The binder covers a surface of the nickel metallochaperone HypA, from an unclassified Candidatus Omnitrophota organism, made up of the N-terminal helix, an exposed strand edge and two neighboring loops. All structures and binding outcomes here come from computational prediction, and none has been measured experimentally.

Target sequence: MHDIHILKNIFKYLQEQEDQACRKLKKVHFSISEFGNFNQEHFLEHYRHAVRATRFQGLEIAVKTIPFGPELEITGLEFAGQTSKEE

Starting binder, a 92-residue minibinder: GLNSKNSIEAEFIYGGGKYRLILRAPGKEIKEETLKKFDEIAKLGKELEKTKSRKKQRELFKKIYKLRREIEEEEEKENPDFYMIFVREPLQ

A model of the two together, with the target as the first chain:
Amino acid sequence: MHDIHILKNIFKYLQEQEDQACRKLKKVHFSISEFGNFNQEHFLEHYRHAVRATRFQGLEIAVKTIPFGPELEITGLEFAGQTSKEE
Amino acid sequence: GLNSKNSIEAEFIYGGGKYRLILRAPGKEIKEETLKKFDEIAKLGKELEKTKSRKKQRELFKKIYKLRREIEEEEEKENPDFYMIFVREPLQ
């Protein structure tokens, strides 16, 4: 529902970032706010299910819960290696 | 940053960090109503930078989330590739 919408946005963004970097993502960092009605456990359950149908199957993720801030935020991307053209 | 007809960004400073709200509308120009709402989000984000009251911060985030949902509901009707996402400072 709301989580499915957010997941689609995440995957679209990650795909663009991989394409622009010309490198595979190794790990993605998220922060999830305790503010509002967003639930970390519910998000993770839906993420694990949805990611299997994407190019990001097997991608490592890290989630940090913060007491206040954006509902969901991508706070870090780690790529497998780097090229001299990465920016 | 500079905006384009298919992409806009707003930057905020909150909690000692710099956040970017990114809006992308591949293949279709962003609607004028969306641009107006995104400008309002950017103004609310600037107010967040100045606000120390947790109660006021909560009110500002609620307004931002409401506008974001309105934008998403309208833009996604005709653009399945549309998205909005919060990211923190450039990574790595």
């Amino acid at each position: 529902m709301h989580d499915i919408h957010i997941l689609k946005n995440i995957f679209k963004y990650l795909q663009e970032q991989e394409d622009q970097a010309c490198r595979k993502l190794k790990k993605v960092h998220f922060s999830i706010s305790e503010f509002g009605n967003f639930n970390q456990e519910h998000f993770l359950e839906h993420y694990r299910h949805a990611v299997r149908a994407t190019r990001f199957q097997g991608l490592e993720i890290a989630v940090k819960t913060i007491p206040f801030g954006p509902e969901l935020e991508i706070t870090g991307l780690e790529f497998a290696g780097q090229t001299s053209k990465e920016e | 940053g500079l905006n384009s007809k298919n992409s806009i960004e707003a930057e905020f400073i909150y909690g000692g960090g710099k956040y970017r709200l990114i809006l992308r509308a591949p293949g279709k120009e962003i609607k004028e109503e969306t641009l107006k709402k995104f400008d309002e989000i950017a103004k609310l984000g600037k107010e967040l930078e100045k606000t120390k009251s947790r109660k006021k911060q909560r009110e500002l985030f609620k307004k931002i989330y409401k506008l974001r949902r309105e934008i998403e509901e309208e833009e996604e009707k005709e653009n399945p590739d549309f998205y909005m996402i919060f990211v923190r400072e450039p990574l790595q």

At the start, the binder's third strand pairs with the target's strand at I74 and lies beside target helix residues N9 to E16. Its second helix covers the target loops around F35 and F68. Mutations are always in the binder, and each variant is compared with the parent sequence, the best design up to that point.

## Variant 1: K5N+G16D+Y83F+I85V

K5N+G16D+Y83F+I85V is computed to be unfavorable. Binder loop positions 5 and 16 make no lasting target contact before or after. In the third strand, F83 lacks the hydroxyl that hydrogen bonds to target E16, and the shorter V85 keeps target Y13 and picks up N9 but loses I10 and I74. These strand changes are the likely cause, though their effects cannot be separated.

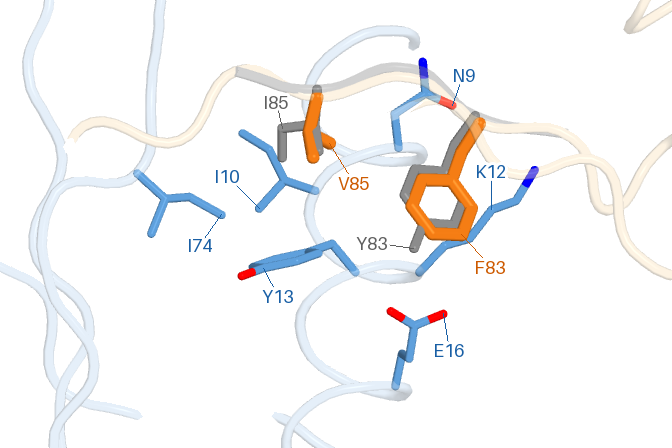
Y83F and I85V near target I10, Y13, E16 and I74, with old side chains in gray, new ones in orange and target residues in blue. Each close-up shows one of several predicted models, with close polar atoms joined by dashes; a bond that most other predictions lack is treated as absent in the text.

## Variant 2: R88L

R88L is computed to be strongly unfavorable. In the parent sequence, this third-strand arginine forms a salt bridge with target E73, rests against T75 and pairs its backbone with I74. Leucine cannot make the salt bridge, but the variant has no reliably predicted binding mode, so the cause is uncertain.

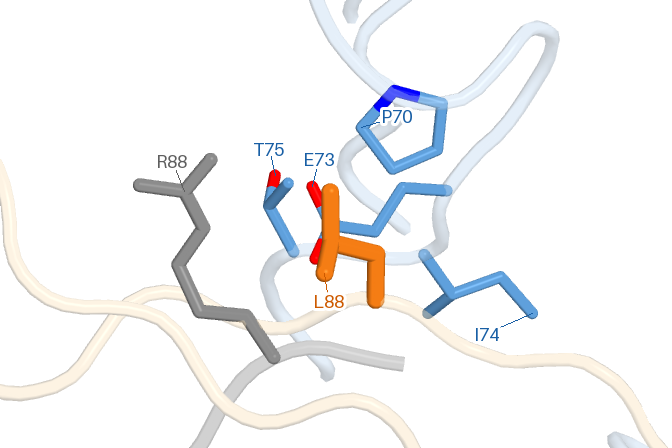
R88L laid onto the earlier design's pose, near target E73, I74 and T75.

## Variant 3: Y19Q

The prediction for Y19Q is favorable, and it becomes the parent sequence. The second-strand tyrosine lies against target P70 and E73, whereas glutamine only grazes E73. Elsewhere, binder E72 gains a hydrogen bond to target H5. A flexible polar side chain may suit the acidic strand edge better than a bulky ring, although the contacts do not clearly explain the gain.

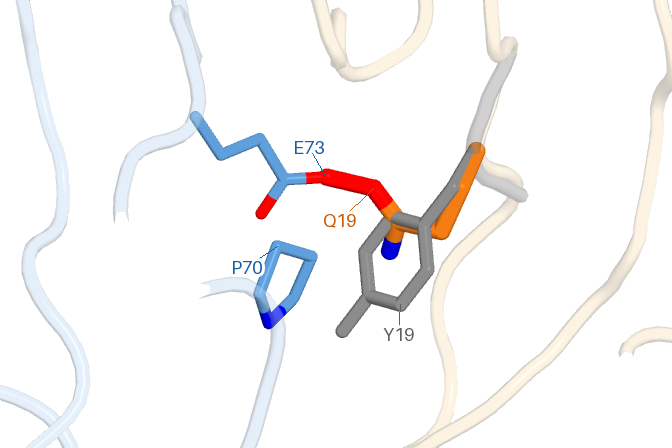
Y19Q beside target P70 and E73.

## Variant 4: R88H

R88H is computed to be unfavorable. Histidine keeps the backbone pairing with target I74 and the contacts with E73 and T75, but loses the E73 salt bridge. Binder E72 also leaves target H5. A short, mostly uncharged ring may fit this site less well, but which change matters is unclear.

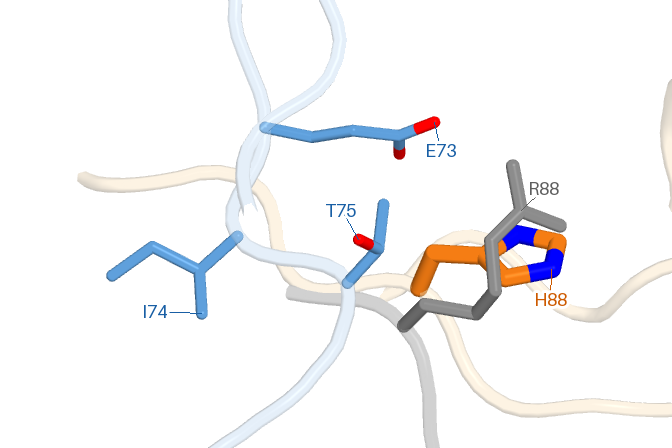
R88H with target E73, I74 and T75.

## Variant 5: Y14L+L48V+Y65Q+V87F

Together, Y14L+L48V+Y65Q+V87F are computed to be unfavorable. Binder L14 and V48 both contact target F68, while Q65 loses the tyrosine's hydrogen bond to the target E71 backbone. Binder F87 extends beyond target Y13 to I74 and L77, and neighboring binder I85 loses I74. The larger ring may displace its neighbor, but no single mutation can be blamed.

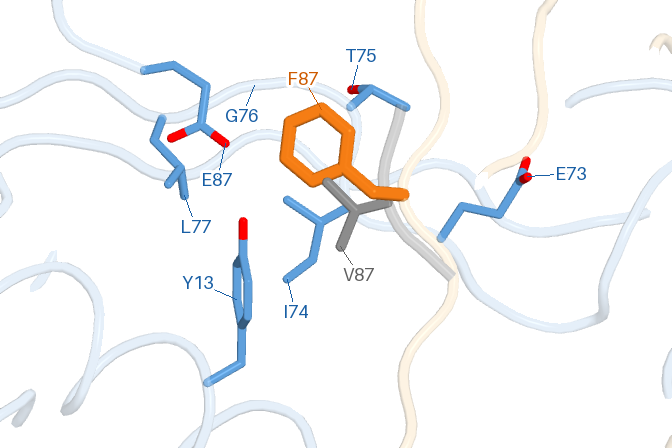
V87F near target Y13, I74 and L77.

## Variant 6: S53D+F61L+R68L+I85D

S53D+F61L+R68L+I85D is computed to be highly unfavorable, and the binder docks differently. Binder D85 loses the isoleucine's contacts with target I10, Y13 and I74, while L61 keeps target F35 and F68 but not G69 or P70. Neither D53 nor L68 holds a target contact. A charge at a hydrophobic site is costly to bury, making I85D the main suspect.

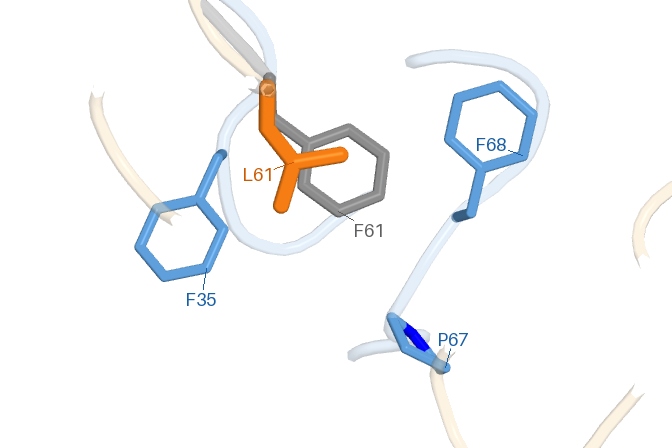
F61L near target F35, P67 and F68, with the old binder laid onto the new pose.

## Variant 7: R88L

R88L, now alongside Y19Q, is computed to be neutral and is not kept. Leucine loses the salt bridge but retains target E73, T75 and the I74 backbone pairing. Binder Q19 reaches target P70, and binder R69 forms a salt bridge with target E71. The bridge at position 88 thus appears dispensable here, and the contrast with variant 2 suggests that leucine's effect depends on position 19.

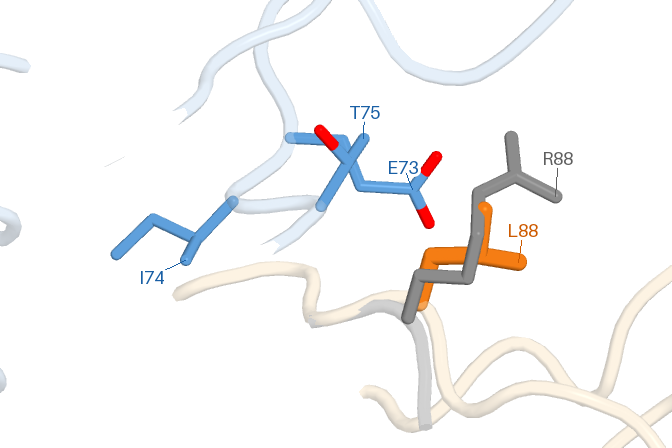
R88L with target E73, I74 and T75.

## Variant 8: Q92R

The computed effect of Q92R is neutral. The C-terminal glutamine hydrogen bonds to the backbone of target L77, while arginine finds no stable partner. A bond from a mobile chain end probably contributes little.

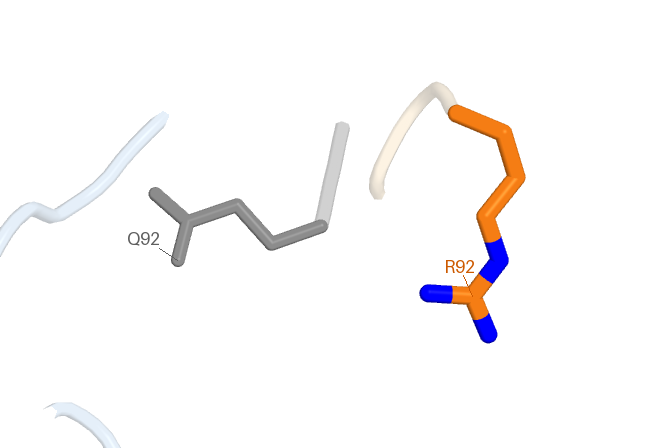
Q92R, with the old binder laid onto the new pose and no target residue close enough to draw.

## Variant 9: Y65N

Y65N makes essentially no difference to predicted binding. The short asparagine in the second helix only brushes target E71 and loses the hydrogen bond to its backbone. Binder R68 gains a salt bridge to target E71 and binder Q19 a hydrogen bond to target E73, which may compensate.

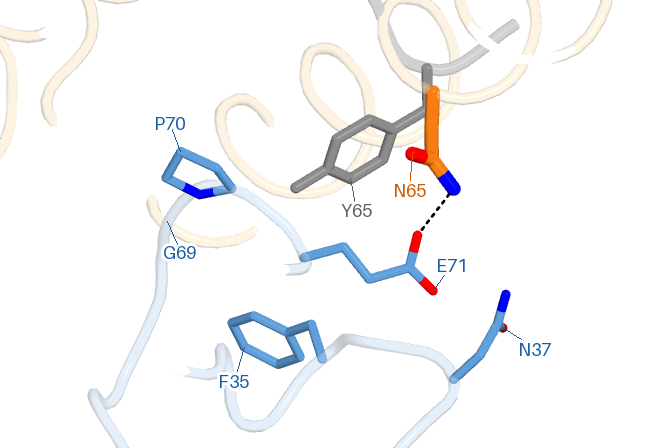
Y65N near target F35, P70 and E71.

## Variant 10: F82V

F82V is computed to be neutral as well. This binder loop residue hydrogen bonds through its backbone, to target K12 before and to K8 after. Main-chain bonding does not require a ring, which may explain the tolerance.

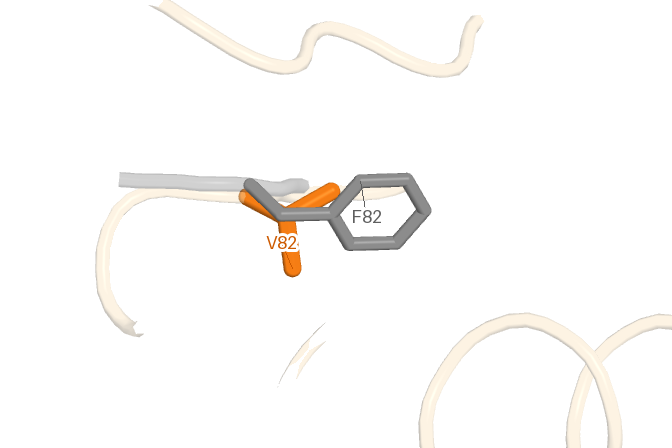
F82V, with no target residue close enough to draw.

## Variant 11: L91K

For L91K, the computed outcome is unchanged. Leucine in the binder's tail only skims target T75, and lysine makes no persistent contact. The position seems too peripheral to matter much.

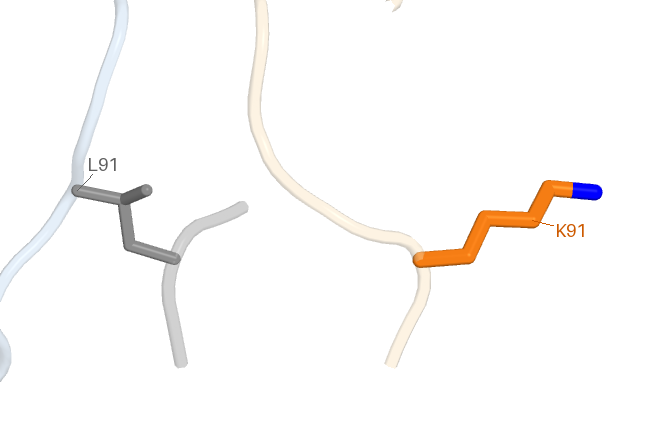
L91K, with the old binder laid onto the new pose and no target residue close enough to draw.

## Variant 12: Y14S+Q57I+Y83T+I85V

Y14S+Q57I+Y83T+I85V is computed to be strongly unfavorable. Binder S14 loses target G69, while I57 keeps target F68. Binder T83 no longer reaches target Y13 or E16, and V85 retains only Y13. As in variant 1, positions 83 and 85 shrink together, which probably leaves the target helix poorly covered, though Y14S may also contribute.

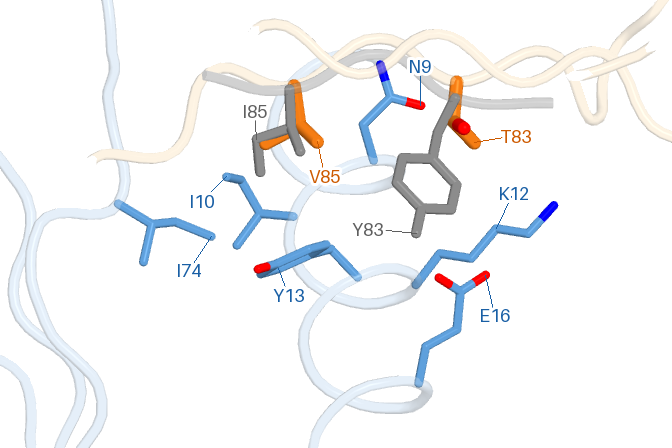
Y83T and I85V near target I10, Y13, E16 and I74.

## Variant 13: F82Y

F82Y is computed to be neutral. The binder loop loses its backbone hydrogen bonds to target K12, and the tyrosine settles against target K8. Binder E76 exchanges a hydrogen bond with target H5 for a salt bridge with K8. These polar contacts appear roughly interchangeable.

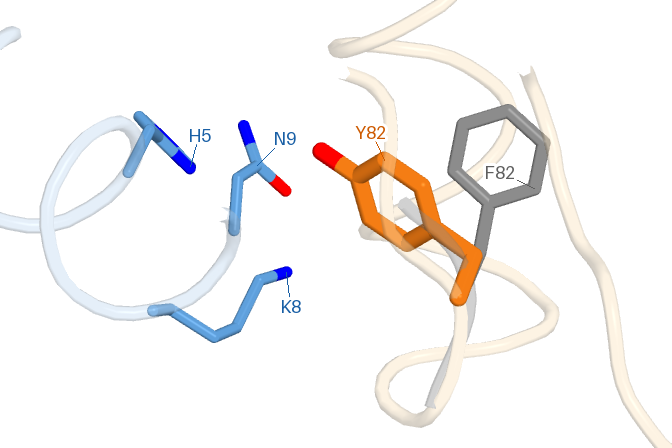
F82Y near target H5, K8 and N9.

## Variant 14: Q57W+P80Q+F86R+Q92E

The combination Q57W+P80Q+F86R+Q92E is computed to be unfavorable. Binder W57 spreads over target F35, F68, G69 and P70, while binder F61 loses F68 and G69, suggesting that the rings compete. Binder R86 keeps the phenylalanine's contacts but forms no salt bridge with target E73. Binder Q80 preserves the backbone bond to target K12, and binder E92 loses target L77. The individual effects are unresolved.

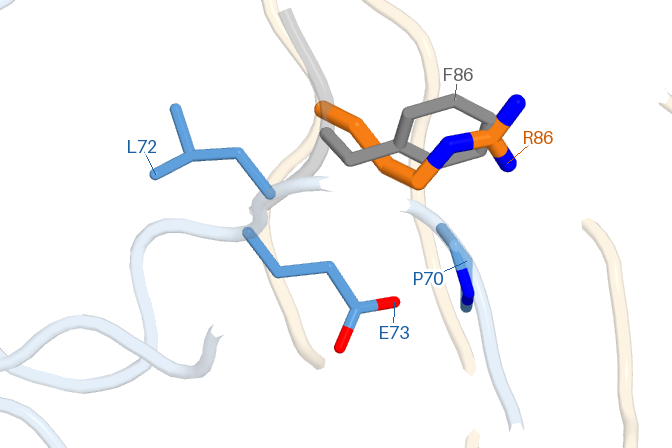
F86R with target P70, L72 and E73.

## Variant 15: Y65K

Y65K is computed to be favorable and joins Y19Q in the parent sequence. Lysine replaces the hydrogen bond to the target E71 backbone with a salt bridge to its side chain, and binder Q19 gains a hydrogen bond to target E73. Length and positive charge plausibly suit this acidic spot, offering what the asparagine of variant 9 cannot.

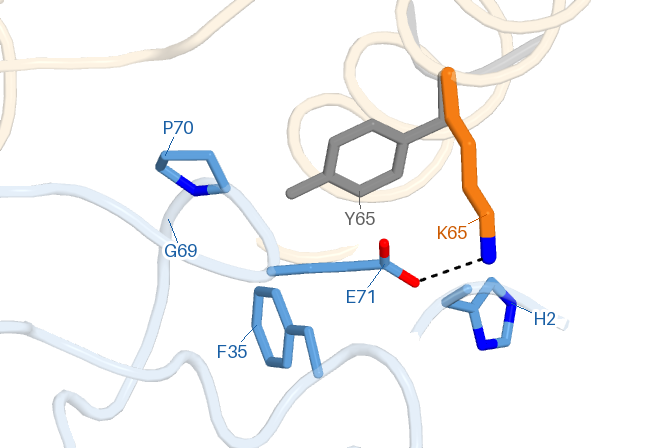
Y65K near target F35, P70 and E71.

## Variant 16: K65Y+F82Y+F86W+R88L

K65Y+F82Y+F86W+R88L is computed to be favorable and becomes the parent sequence. The restored binder Y65 sits differently, lying against target F35, G36, P70 and E71 and hydrogen bonding to S33 and the G69 backbone. Binder R68 takes over the salt bridge to target E71.

Binder W86 keeps target P70, E73 and the I74 pairing, L88 trades its salt bridge for a backbone hydrogen bond to target E73, and Y82 bonds through its backbone to target K8. F82Y and R88L are each neutral on the Y19Q parent, so the gain may come from the larger ring at 86 or from the combination. F86W is never tested alone.

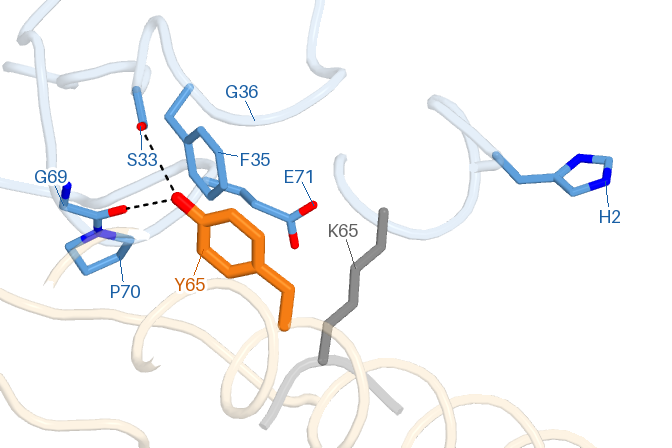
K65Y among target S33, F35, G36, G69, P70 and E71.

## Variant 17: R24H+E76T+M84L+I85N

R24H+E76T+M84L+I85N is computed to be strongly unfavorable. No trustworthy complex is predicted, so the new contacts are unknown. In the parent sequence, binder R24 and E76 form salt bridges with target E16 and K8, respectively, and the binder M84 backbone bonds to target N9. The mutations remove both charges and put a polar amide at hydrophobic position 85, any of which could contribute.

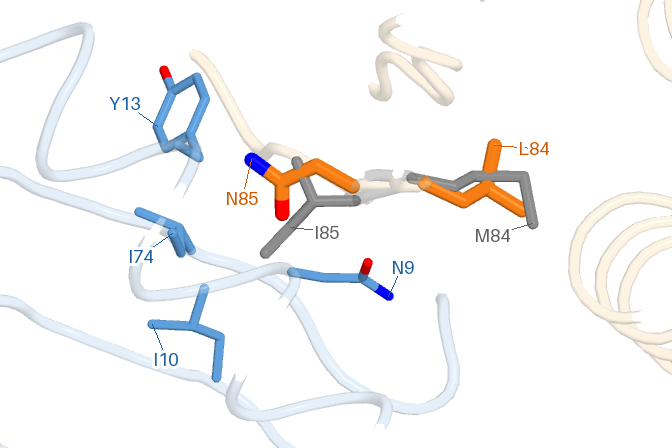
I85N and M84L laid onto the earlier design's pose, near target N9, I10, Y13 and I74.

## Variant 18: I85Y

Even alone, I85Y is computed to be strongly unfavorable. Tyrosine keeps target Y13 but loses I10 and I74, and binder Y83 loses its own contact with Y13. The ring is probably too large for the space between the target's helix and strand. Given the earlier combinations containing valine, aspartate or asparagine, this site seems to select for both shape and hydrophobicity.

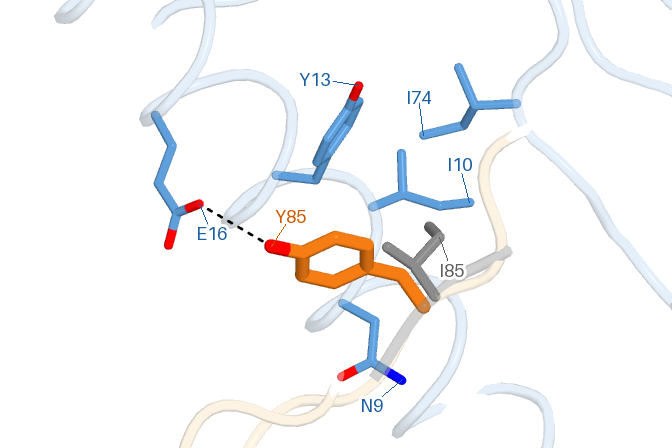
I85Y near target I10, Y13 and I74.

## What the target wants from a binder

The best design is variant 16, which differs from the start by Y19Q+F82Y+F86W+R88L. It has a confidently modelled interface and is computed to be much more favorable than the starting binder.

Final sequence: GLNSKNSIEAEFIYGGGKQRLILRAPGKEIKEETLKKFDEIAKLGKELEKTKSRKKQRELFKKIYKLRREIEEEEEKENPDYYMIWVLEPLQ

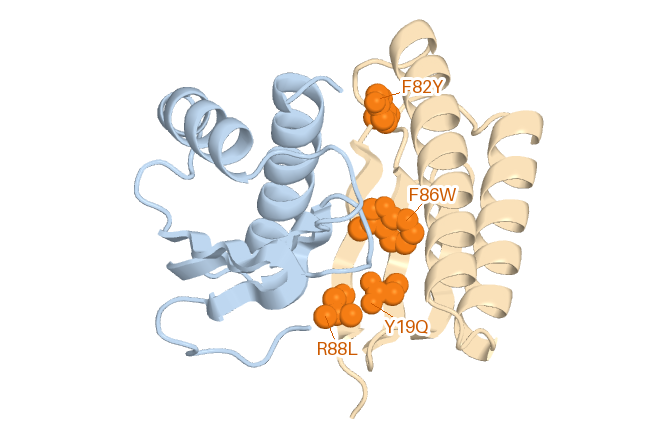
The final complex, with the target in pale blue, the binder in pale orange and side chains that differ from the start as orange spheres.

The predictions favor a binder strand that pairs with target I74 and fills the space beside the target helix. The clearest requirement is isoleucine at binder position 85, against target I10, Y13 and I74. Binder Y83 covers the helix and hydrogen bonds to target E16, although it is only ever changed together with position 85. The best design also keeps binder R24 and E76 opposite target E16 and K8.

Over the target loops, the models favor an aromatic F61 against target F35 and F68, and a positive binder residue near target E71. Binder position 65 can supply that charge as lysine, or lie across the loops as tyrosine while R68 and R69 supply it. Along the target's P70 to T75 edge, the preferred binder has glutamine at 19, an aromatic at 86, and arginine or, in the right context, leucine at 88. Binder positions 82, 91 and 92 tolerate the single substitutions tried.

The predictions argue against smaller, polar or bulky residues at binder position 85 and against histidine at 88. With less certainty, they also disfavor shrinking Y83 or adding large rings at 57 and 87, where new contacts coincide with losses by neighboring binder residues.